# A nanobody against a YCII-related domain-containing protein

The target is a YCII-related domain-containing protein, with this sequence: MAKYLLLKHYRRATGPEPTEVGRIPMDQWTPEEVTAHIAFMNQVADDLRERGEFVDGQALSPDGSFVRSDGPGRPPVTDGPFAETKDLIAGWMIIDVDSQERAYEAAAYLSSAPGKGGEPINEWLEVRPFLEHPPTVTD

The starting nanobody is: EVQLVESGGGLVQTGDSLRLSCAASGSTLSKYTIAWFRQAPGKQRELVARVFPNGFASYADFAKVRFTISRDTAKQTVYLQMSSLRPEDTAVYYCAVLRFGEYYWGQGTQVTVSS

Predicted starting complex, target first:
């Protein structure tokens, strides 16, 4: 078993071209279409739970900031709101599966969530494996 | 496991109406995306309509005006109401549940529309 992070984006500055349905942004959907999309993602999560493959998942607000240290005892430095030219993550899901092939199958299922008109978006999802054995600091 | 049984098909005349039924057993119908597909002789199976877990319905272009998908969660049944039927609607109609990215079909019910 290995864990994978599945990422959805509100927008991406780089990467594969969006699908025809995926070009229609969510702010042009009806509330019922948005609710159908969410209900489908819950269906995906429930299917994965039945196989012991679901770990966690959450949607993210488009709001946020970049934050860094400015040195000891100094207030954090912030930068935001996010520029339109930056990638913007919309949500994430962590799955625990036996193979990369299984991870890709789960991602494809999530990708097919309905968009405008209830049509499958078939959007590109970013799939990142977790480090299973992170390095140990030794002397 | 969800099991689906279609009924209500038959021979009808052009212009008639017909309601297909899909009875679900083995789990709660509102947890799943349920769809109607049809397959005419010599053609590939095609989507007619879907109902998502929240109750939202979507339709293929040919079905938007003449067909209505609905469900009765108390009866664990999904319906396809078809009106103004035409000979090109002749097909086997399948109820299907979406699981793990794939549709799982019932046995199908034949609809034949005579001219």
């Amino acid at each position: 078993m290995a864990k994978y992070l599945l990422l959805k984006h509100y927008r991406r500055a780089t990467g594969p071209e969006p699908t025809e349905v995926g070009r229609i942004p969510m702010d042009q959907w009806t509330p019922e279409e948005v609710t159908a999309h969410i209900a489908f993602m819950n269906q995906v999560a429930d299917d994965l739970r039945e196989r012991g493959e679901f770990v966690d998942g959450q949607a993210l607000s488009p709001d946020g900031s970049f934050v860094r240290s400015d040195g000891p005892g100094r207030p954090p430095v912030t930068d935001g709101p996010f520029a339109e030219t930056k990638d913007l993550i919309a949500g994430w899901m962590i799955i625990d599966v036996d193979s990369q092939e299984r991870a890709y199958e789960a991602a494809a299922y999530l990708s097919s969530a309905p968009g405008k008109g209830g049509e499958p978006i078939n959007e590109w999802l970013e799939v990142r494996p977790f480090l299973e054995h992170p390095p140990t600091v030794t002397d | 496991e969800v099991q689906l049984v279609e009924s209500g098909g038959g021979l009808v005349q052009t212009g008639d109406s017909l309601r297909l039924s899909c009875a679900a057993s083995g789990s709660t119908l509102s947890k799943y995306t349920i769809a109607w597909f049809r397959q005419a002789p010599g053609k590939q199976r095609e989507l007619v309509a879907r109902v998502f877990p929240n109750g939202f319905a979507s339709y293929a272009d040919f079905a938007k005006v003449r067909f209505t998908i609905s469900r009765d969660t108390a009866k664990q049944t999904v319906y396809l109401q078809m009106s103004s039927l035409r000979p090109e609607d002749t097909a086997v109609y399948y109820c299907a549940v979406l699981r793990f990215g794939e549709y799982y079909w019932g046995q199908g019910t034949q609809v034949t529309v005579s001219s």

Numbering runs sequentially along each chain, not by an antibody scheme. All structures and outcomes here are computed rather than measured.

The binder lies across a target helix. Its CDR2 covers target residues E32 to Q43 and reaches over to P114 through P120. In CDR1, T33 hydrogen-bonds to target Q43, while CDR3 meets target F40, D47, E50, R51 and Y109. Each variant is made from, and compared with, the baseline: the best design so far.

## Along the helix

Problem: Binder Y32 grazes target Q43, D47 and E50, and binder F56 packs against target E32, E33, A36 and G117. Binder F100 rests on target D47 and R51, and binder E102 has no lasting contact. What happens to predicted binding with Y32K/F56Y/F100L/E102K?

Solution: It improves, and this variant becomes the baseline. K32 forms salt bridges with target D47 and E50, although binder R99 gives up its own to D47. Y56 adds a hydrogen bond to target E33 and packing on G118. L100 keeps the old contacts, and K102 stays clear. Better pairing with the target's acids may explain the gain, but no mutation is isolated.

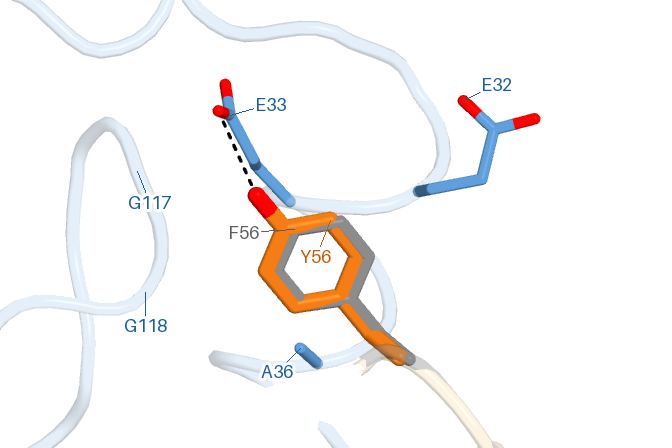
F56Y beside target E32, E33, A36, G117 and G118, with the old side chain gray, the new one orange and the target blue. Only one of the repeated predictions is pictured each time, with dashes for its possible hydrogen bonds; the description keeps to bonds found in a majority of the models.

Problem: Binder N54 hydrogen-bonds to the backbone of target E32. In CDR3, L98 packs on target F40 and Y109, R99 pairs with target E50, and G101 brushes Y109. Determine whether N54Q/L98D/R99P/G101A is predicted to retain, exceed or fall short of baseline binding.

Solution: It falls far short, with no reliable placement on the target. Plausibly, aspartate suits the aromatic patch poorly, while proline removes a positive charge and constrains the loop.

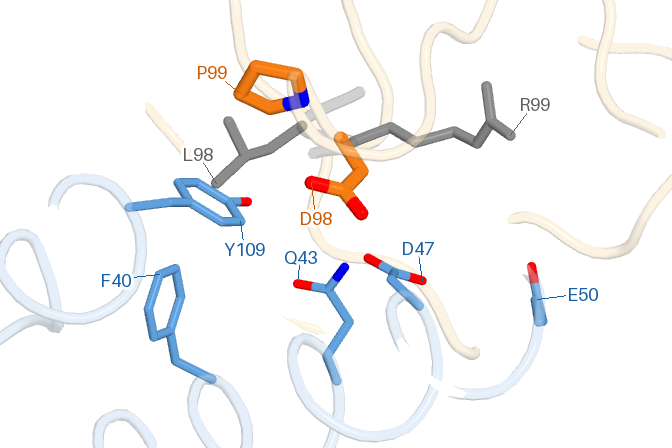
L98D and R99P near target F40, Q43, D47, E50 and Y109.

Problem: Binder F52 packs among target A36, F40, P114 and G118, and binder S58 touches G118. Binder L98 sits on target F40 and Y109, and L100 on D47 and R51. True or false: F52Y/S58L/L98V/L100W would favor binding in the model.

Solution: False; it is predicted to disfavor binding. Y52 hydrogen-bonds to the backbone of target G118, L58 reaches E119, and W100 spreads onto L48, E53 and R102. However, V98 loses target F40 and the backbone bond to Q43, and binder R50 leaves target P120. These losses may outweigh the added surface.

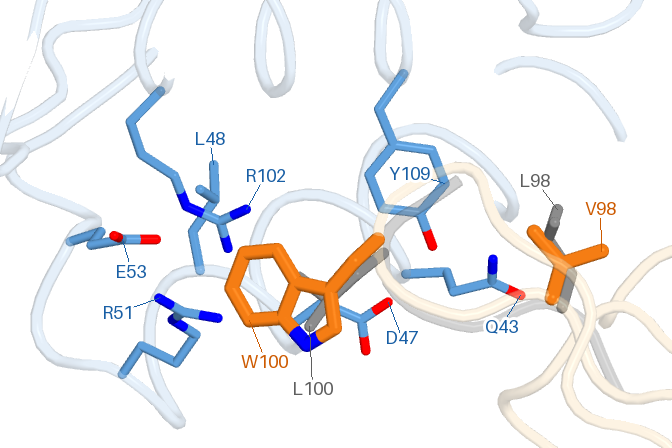
L100W and L98V with target Q43, D47, L48, R51, E53, R102 and Y109.

Problem: Binder K32 bridges target D47 and E50, and binder L100 packs on target D47 and R51. Is K32R/L100K expected to hold the target as well as before?

Solution: No, predicted binding is far weaker, and the pose is uncertain. Lysine at 100 could be repelled by target R51 and R102, or the bulkier arginine may fit poorly at 32.

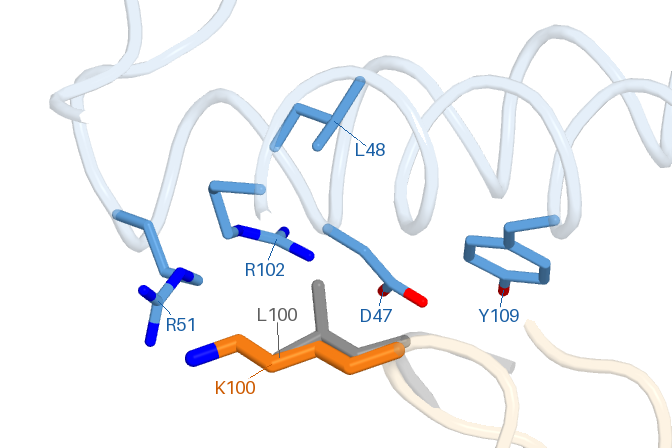
L100K overlaid on the baseline pose, near target D47, L48, R51, R102 and Y109.

## The CDR2 and CDR3 surfaces

Problem: Binder F52 contacts target A36, F40, P114 and G118. Binder N54 packs on target T35 and A36 and bonds to the E32 backbone. Briefly: F52Y/N54L and predicted binding?

Solution: Essentially no effect, so the baseline stays. Y52 gains a hydrogen bond to the backbone of target G118 but leaves A36, while L54 trades the asparagine's contacts for packing on A39. Gains and losses may cancel.

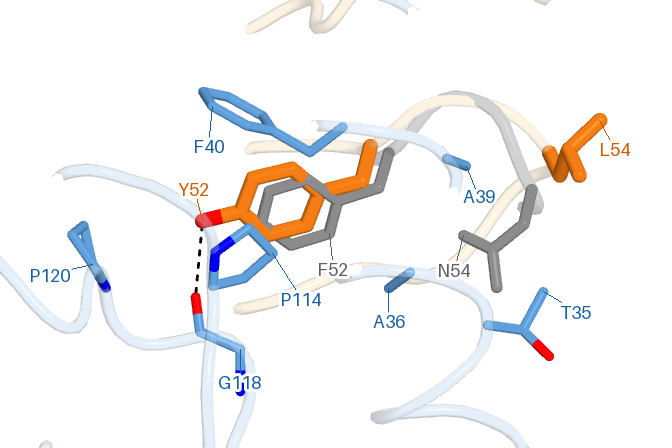
F52Y and N54L among target T35, A36, A39, F40, P114, G118 and P120.

Problem: Binder R99 forms a salt bridge with target E50, and binder L100 lies against target D47 and R51. Does R99G/L100E hurt predicted binding?

Solution: Yes, badly. G99 only skims target D47 and Y109. E100 gains a salt bridge to target R102 but sits close to the like charge of D47. Swapping a positive charge for a negative one across this acidic stretch probably costs more than the new bridge returns.

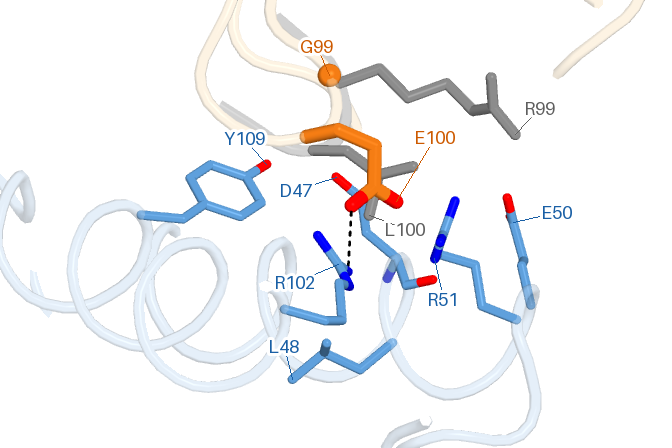
L100E and R99G near target D47, L48, E50, R51, R102 and Y109.

Problem: Binder T33 hydrogen-bonds to target Q43 through both side chain and backbone, and binder Y56 bonds to target E33. Binder L98 packs on target F40 and Y109, with G101 just touching Y109. What happens to modelled binding with T33G/Y56W/L98F/G101T?

Solution: It deteriorates sharply, and no dependable pose emerges. Two hydrogen-bonding hydroxyls disappear and three side chains grow, so lost bonds and crowding are both possible causes.

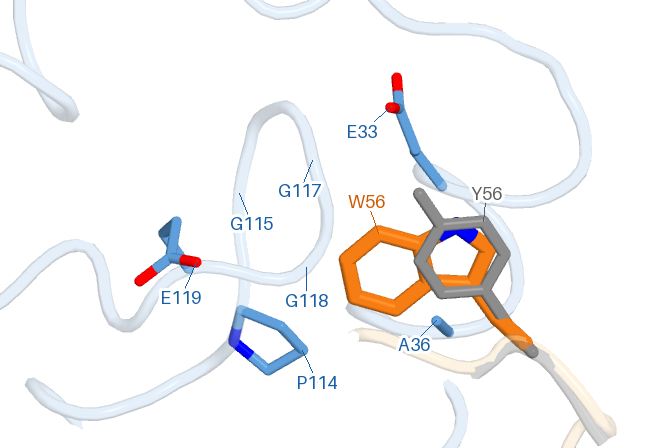
Y56W overlaid on the baseline pose, near target E33, A36, P114, G117 and G118.

Problem: In the baseline, binder R50 pairs with target E119 and packs on P120. Binder Y56 spans target E32, E33, A36, G117 and G118. Determine whether R50T/Y56S should retain, exceed or fall short of the baseline's computed binding.

Solution: It falls far short in the prediction. T50 makes no lasting contact, and S56 only grazes target E32 and A36. Binder K32 also loses its bridge to target D47, and F52 loses target F40, though P53 picks it up. The short side chains seem unable to span the gap.

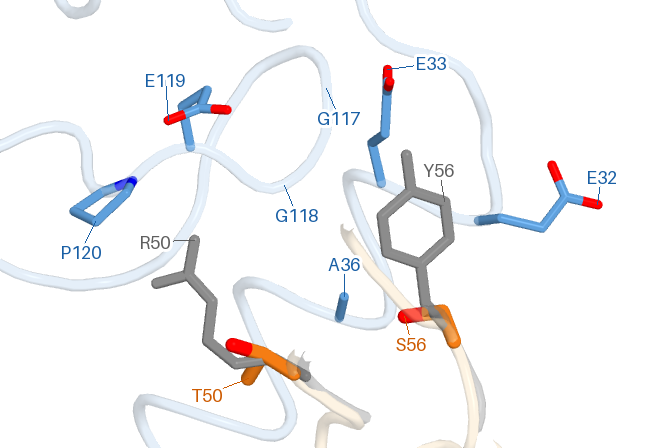
Y56S and R50T with target E32, E33, A36, G117, G118, E119 and P120.

## Around the acidic residues and the aromatic patch

Problem: Binder K32 pairs with target D47 and E50, and binder R50 with target E119. True or false: K32T/R50Y is predicted to favor binding.

Solution: False; predicted binding is strongly disfavored, and the binder cannot be placed with confidence. Neither replacement can form a salt bridge, which likely weakens two separate anchor points.

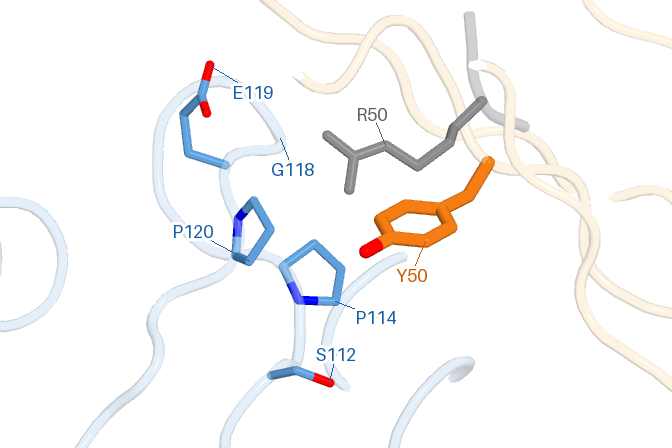
R50Y near target S112, P114, G118, E119 and P120.

Problem: Binder L98 packs on target F40 and Y109, and binder L100 makes a backbone hydrogen bond to target D47. Does L98I/L100F still hold on as well in the model?

Solution: No, it is predicted to hold far less well. I98 keeps its backbone bond to target Q43 but loses both aromatic partners. F100 packs on target D47 and R51 without the backbone bond. Phenylalanine made that bond in the starting design, so suspicion leans toward isoleucine, which branches near the backbone like the valine that also lost F40.

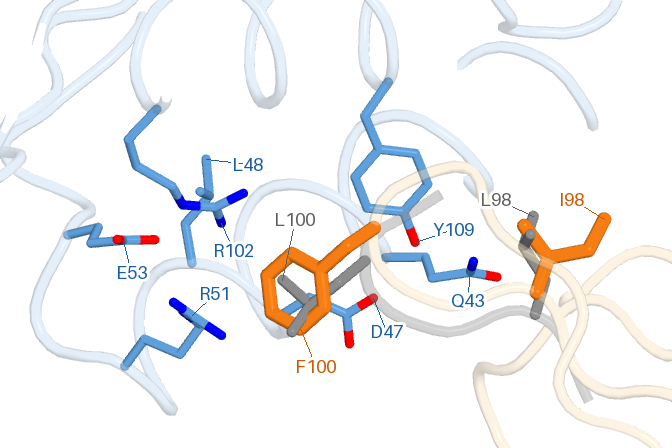
L100F and L98I with target Q43, D47, L48, R51, E53, R102 and Y109.

Problem: Binder K32 bridges target D47 and E50, and binder T33 bonds to target Q43. Binder R50 pairs with target E119, and N54 bonds to the target's E32 backbone. Briefly: K32L/T33E/R50N/N54L and expected binding?

Solution: The prediction is severely impaired, with no trustworthy pose. L54 was tolerated alongside Y52, so the likelier cause is losing two positive charges and adding a negative one opposite an acidic surface.

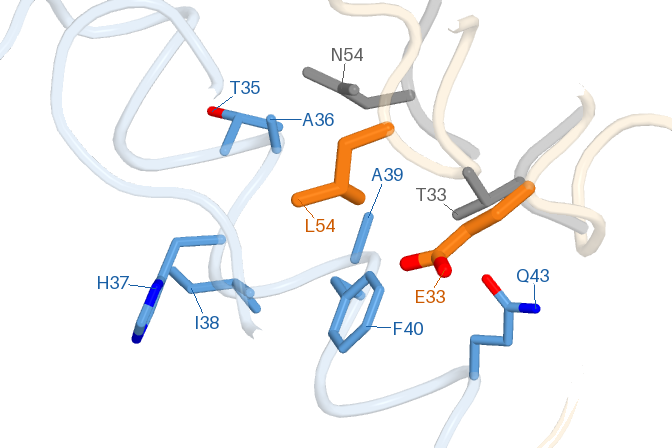
N54L and T33E overlaid on the baseline pose, near target T35, A36, A39, F40 and Q43.

## CDR1 and CDR2

Problem: Binder K32 pairs with target D47 and E50, and its neighbor T33 bonds to target Q43. Does K32Y/T33V hurt computed binding?

Solution: Yes, greatly, and the placement becomes unreliable. Tyrosine gives up the salt bridges, while valine resembles threonine in shape but lacks its hydroxyl. The starting design docked with Y32, which suggests that the hydroxyl at 33 matters, though it is not tested alone.

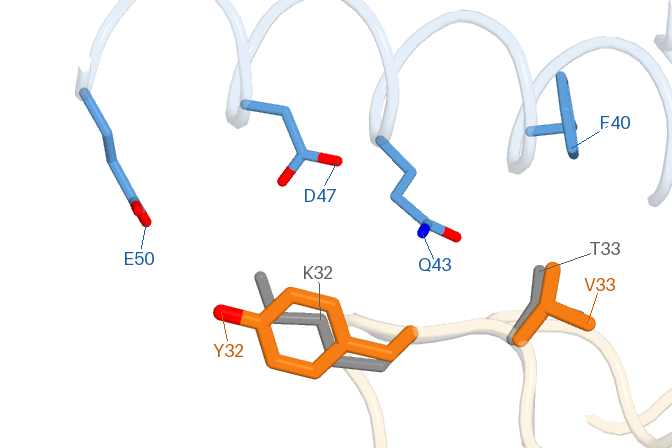
K32Y and T33V near target F40, Q43, D47 and E50.

Problem: Binder K31 lightly touches target Q43, while binder Y56 packs broadly and bonds to target E33. What happens to predicted binding with K31N/Y56N?

Solution: It drops steeply. N31 still grazes target Q43, but N56 keeps only A36, and binder F52 loses target F40, as it did in the variant with S56. The ring at 56 may help seat the whole loop.

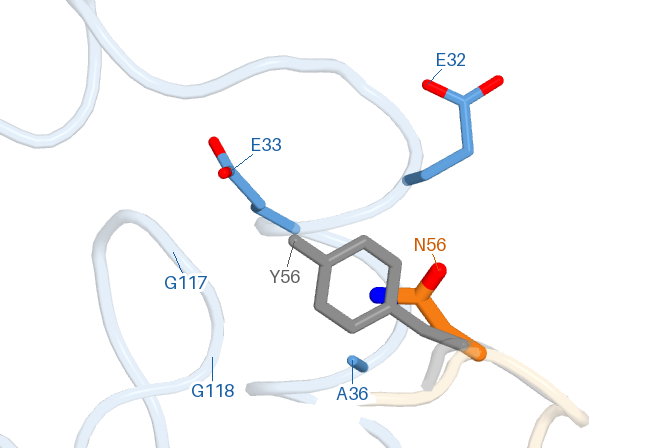
Y56N with target E32, E33, A36, G117 and G118.

Problem: Binder I34 in CDR1 and A57 in CDR2 make no lasting contact with the target. Determine whether I34M/A57G is predicted to retain, exceed or fall short of baseline binding.

Solution: It exceeds the baseline in the prediction and replaces it. Neither M34 nor G57 steadily touches the target, so contacts do not explain the gain. An effect on loop shape is possible.

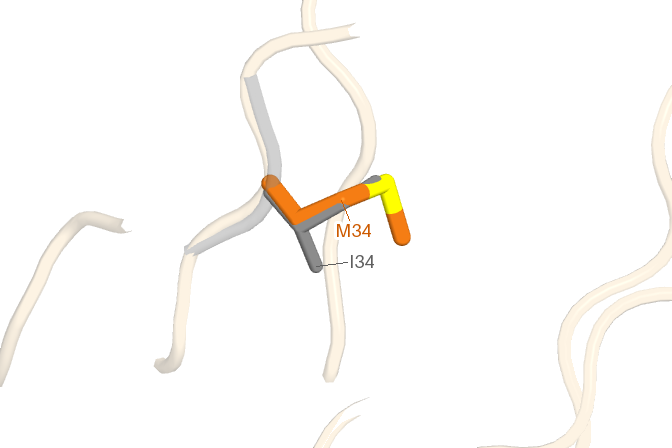
I34M, with no target residue close enough to be drawn.

Problem: Binder R50 pairs with target E119, and N54 bonds to the target's E32 backbone. Binder L98 packs on target F40 and Y109, and L100 on D47 and R51. True or false: R50S/N54Q/L98F/L100Q would favor modelled binding.

Solution: False; it is predicted to be far worse, with no convincing pose. Losing the salt bridge while reshaping both CDR3 leucines is a plausible cause, but the four effects cannot be separated.

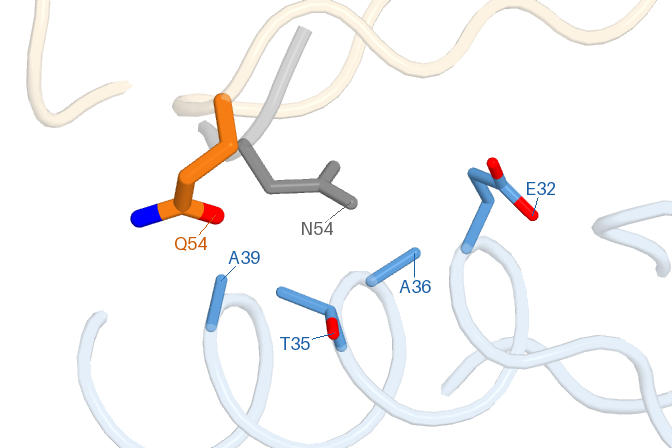
N54Q overlaid on the baseline pose, near target E32, T35, A36 and A39.

## What the target wants

The best design carries Y32K/I34M/F56Y/A57G/F100L/E102K. It has a confidently modelled interface and is predicted to bind better than the start.

Its sequence is: EVQLVESGGGLVQTGDSLRLSCAASGSTLSKKTMAWFRQAPGKQRELVARVFPNGYGSYADFAKVRFTISRDTAKQTVYLQMSSLRPEDTAVYYCAVLRLGKYYWGQGTQVTVSS

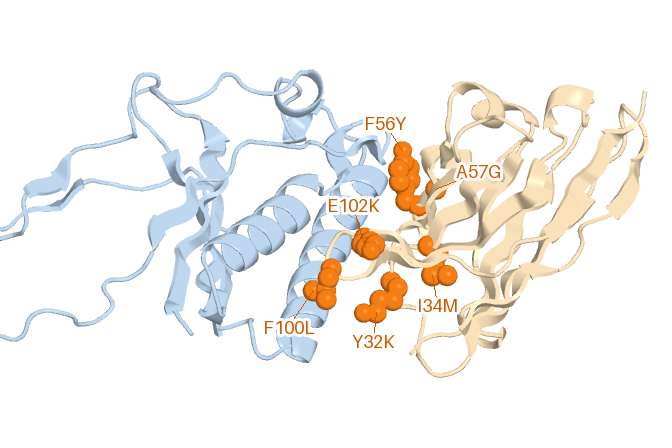
The final complex, with the target pale blue, the binder pale orange and side chains that differ from the start as orange spheres.

Although mutations were only tested in groups, the predictions favor positive binder residues opposite the target's acids: K32 for D47 and E50, R99 for E50, and R50 for E119. They favor binder T33, whose hydroxyl meets target Q43, an aromatic ring at 52 against target F40 and P114, and tyrosine at 56 beside target E33. Leucine suits binder position 98, over target F40 and Y109, and position 100, against D47 and R51. Binder position 54 appears more flexible, and M34 with G57 is favored away from the contact surface.

The predictions argue against removing those positive charges, shrinking residue 56, replacing L98, or placing either charge at 100. Extra contacts are not expected to help when they come at the cost of these core interactions.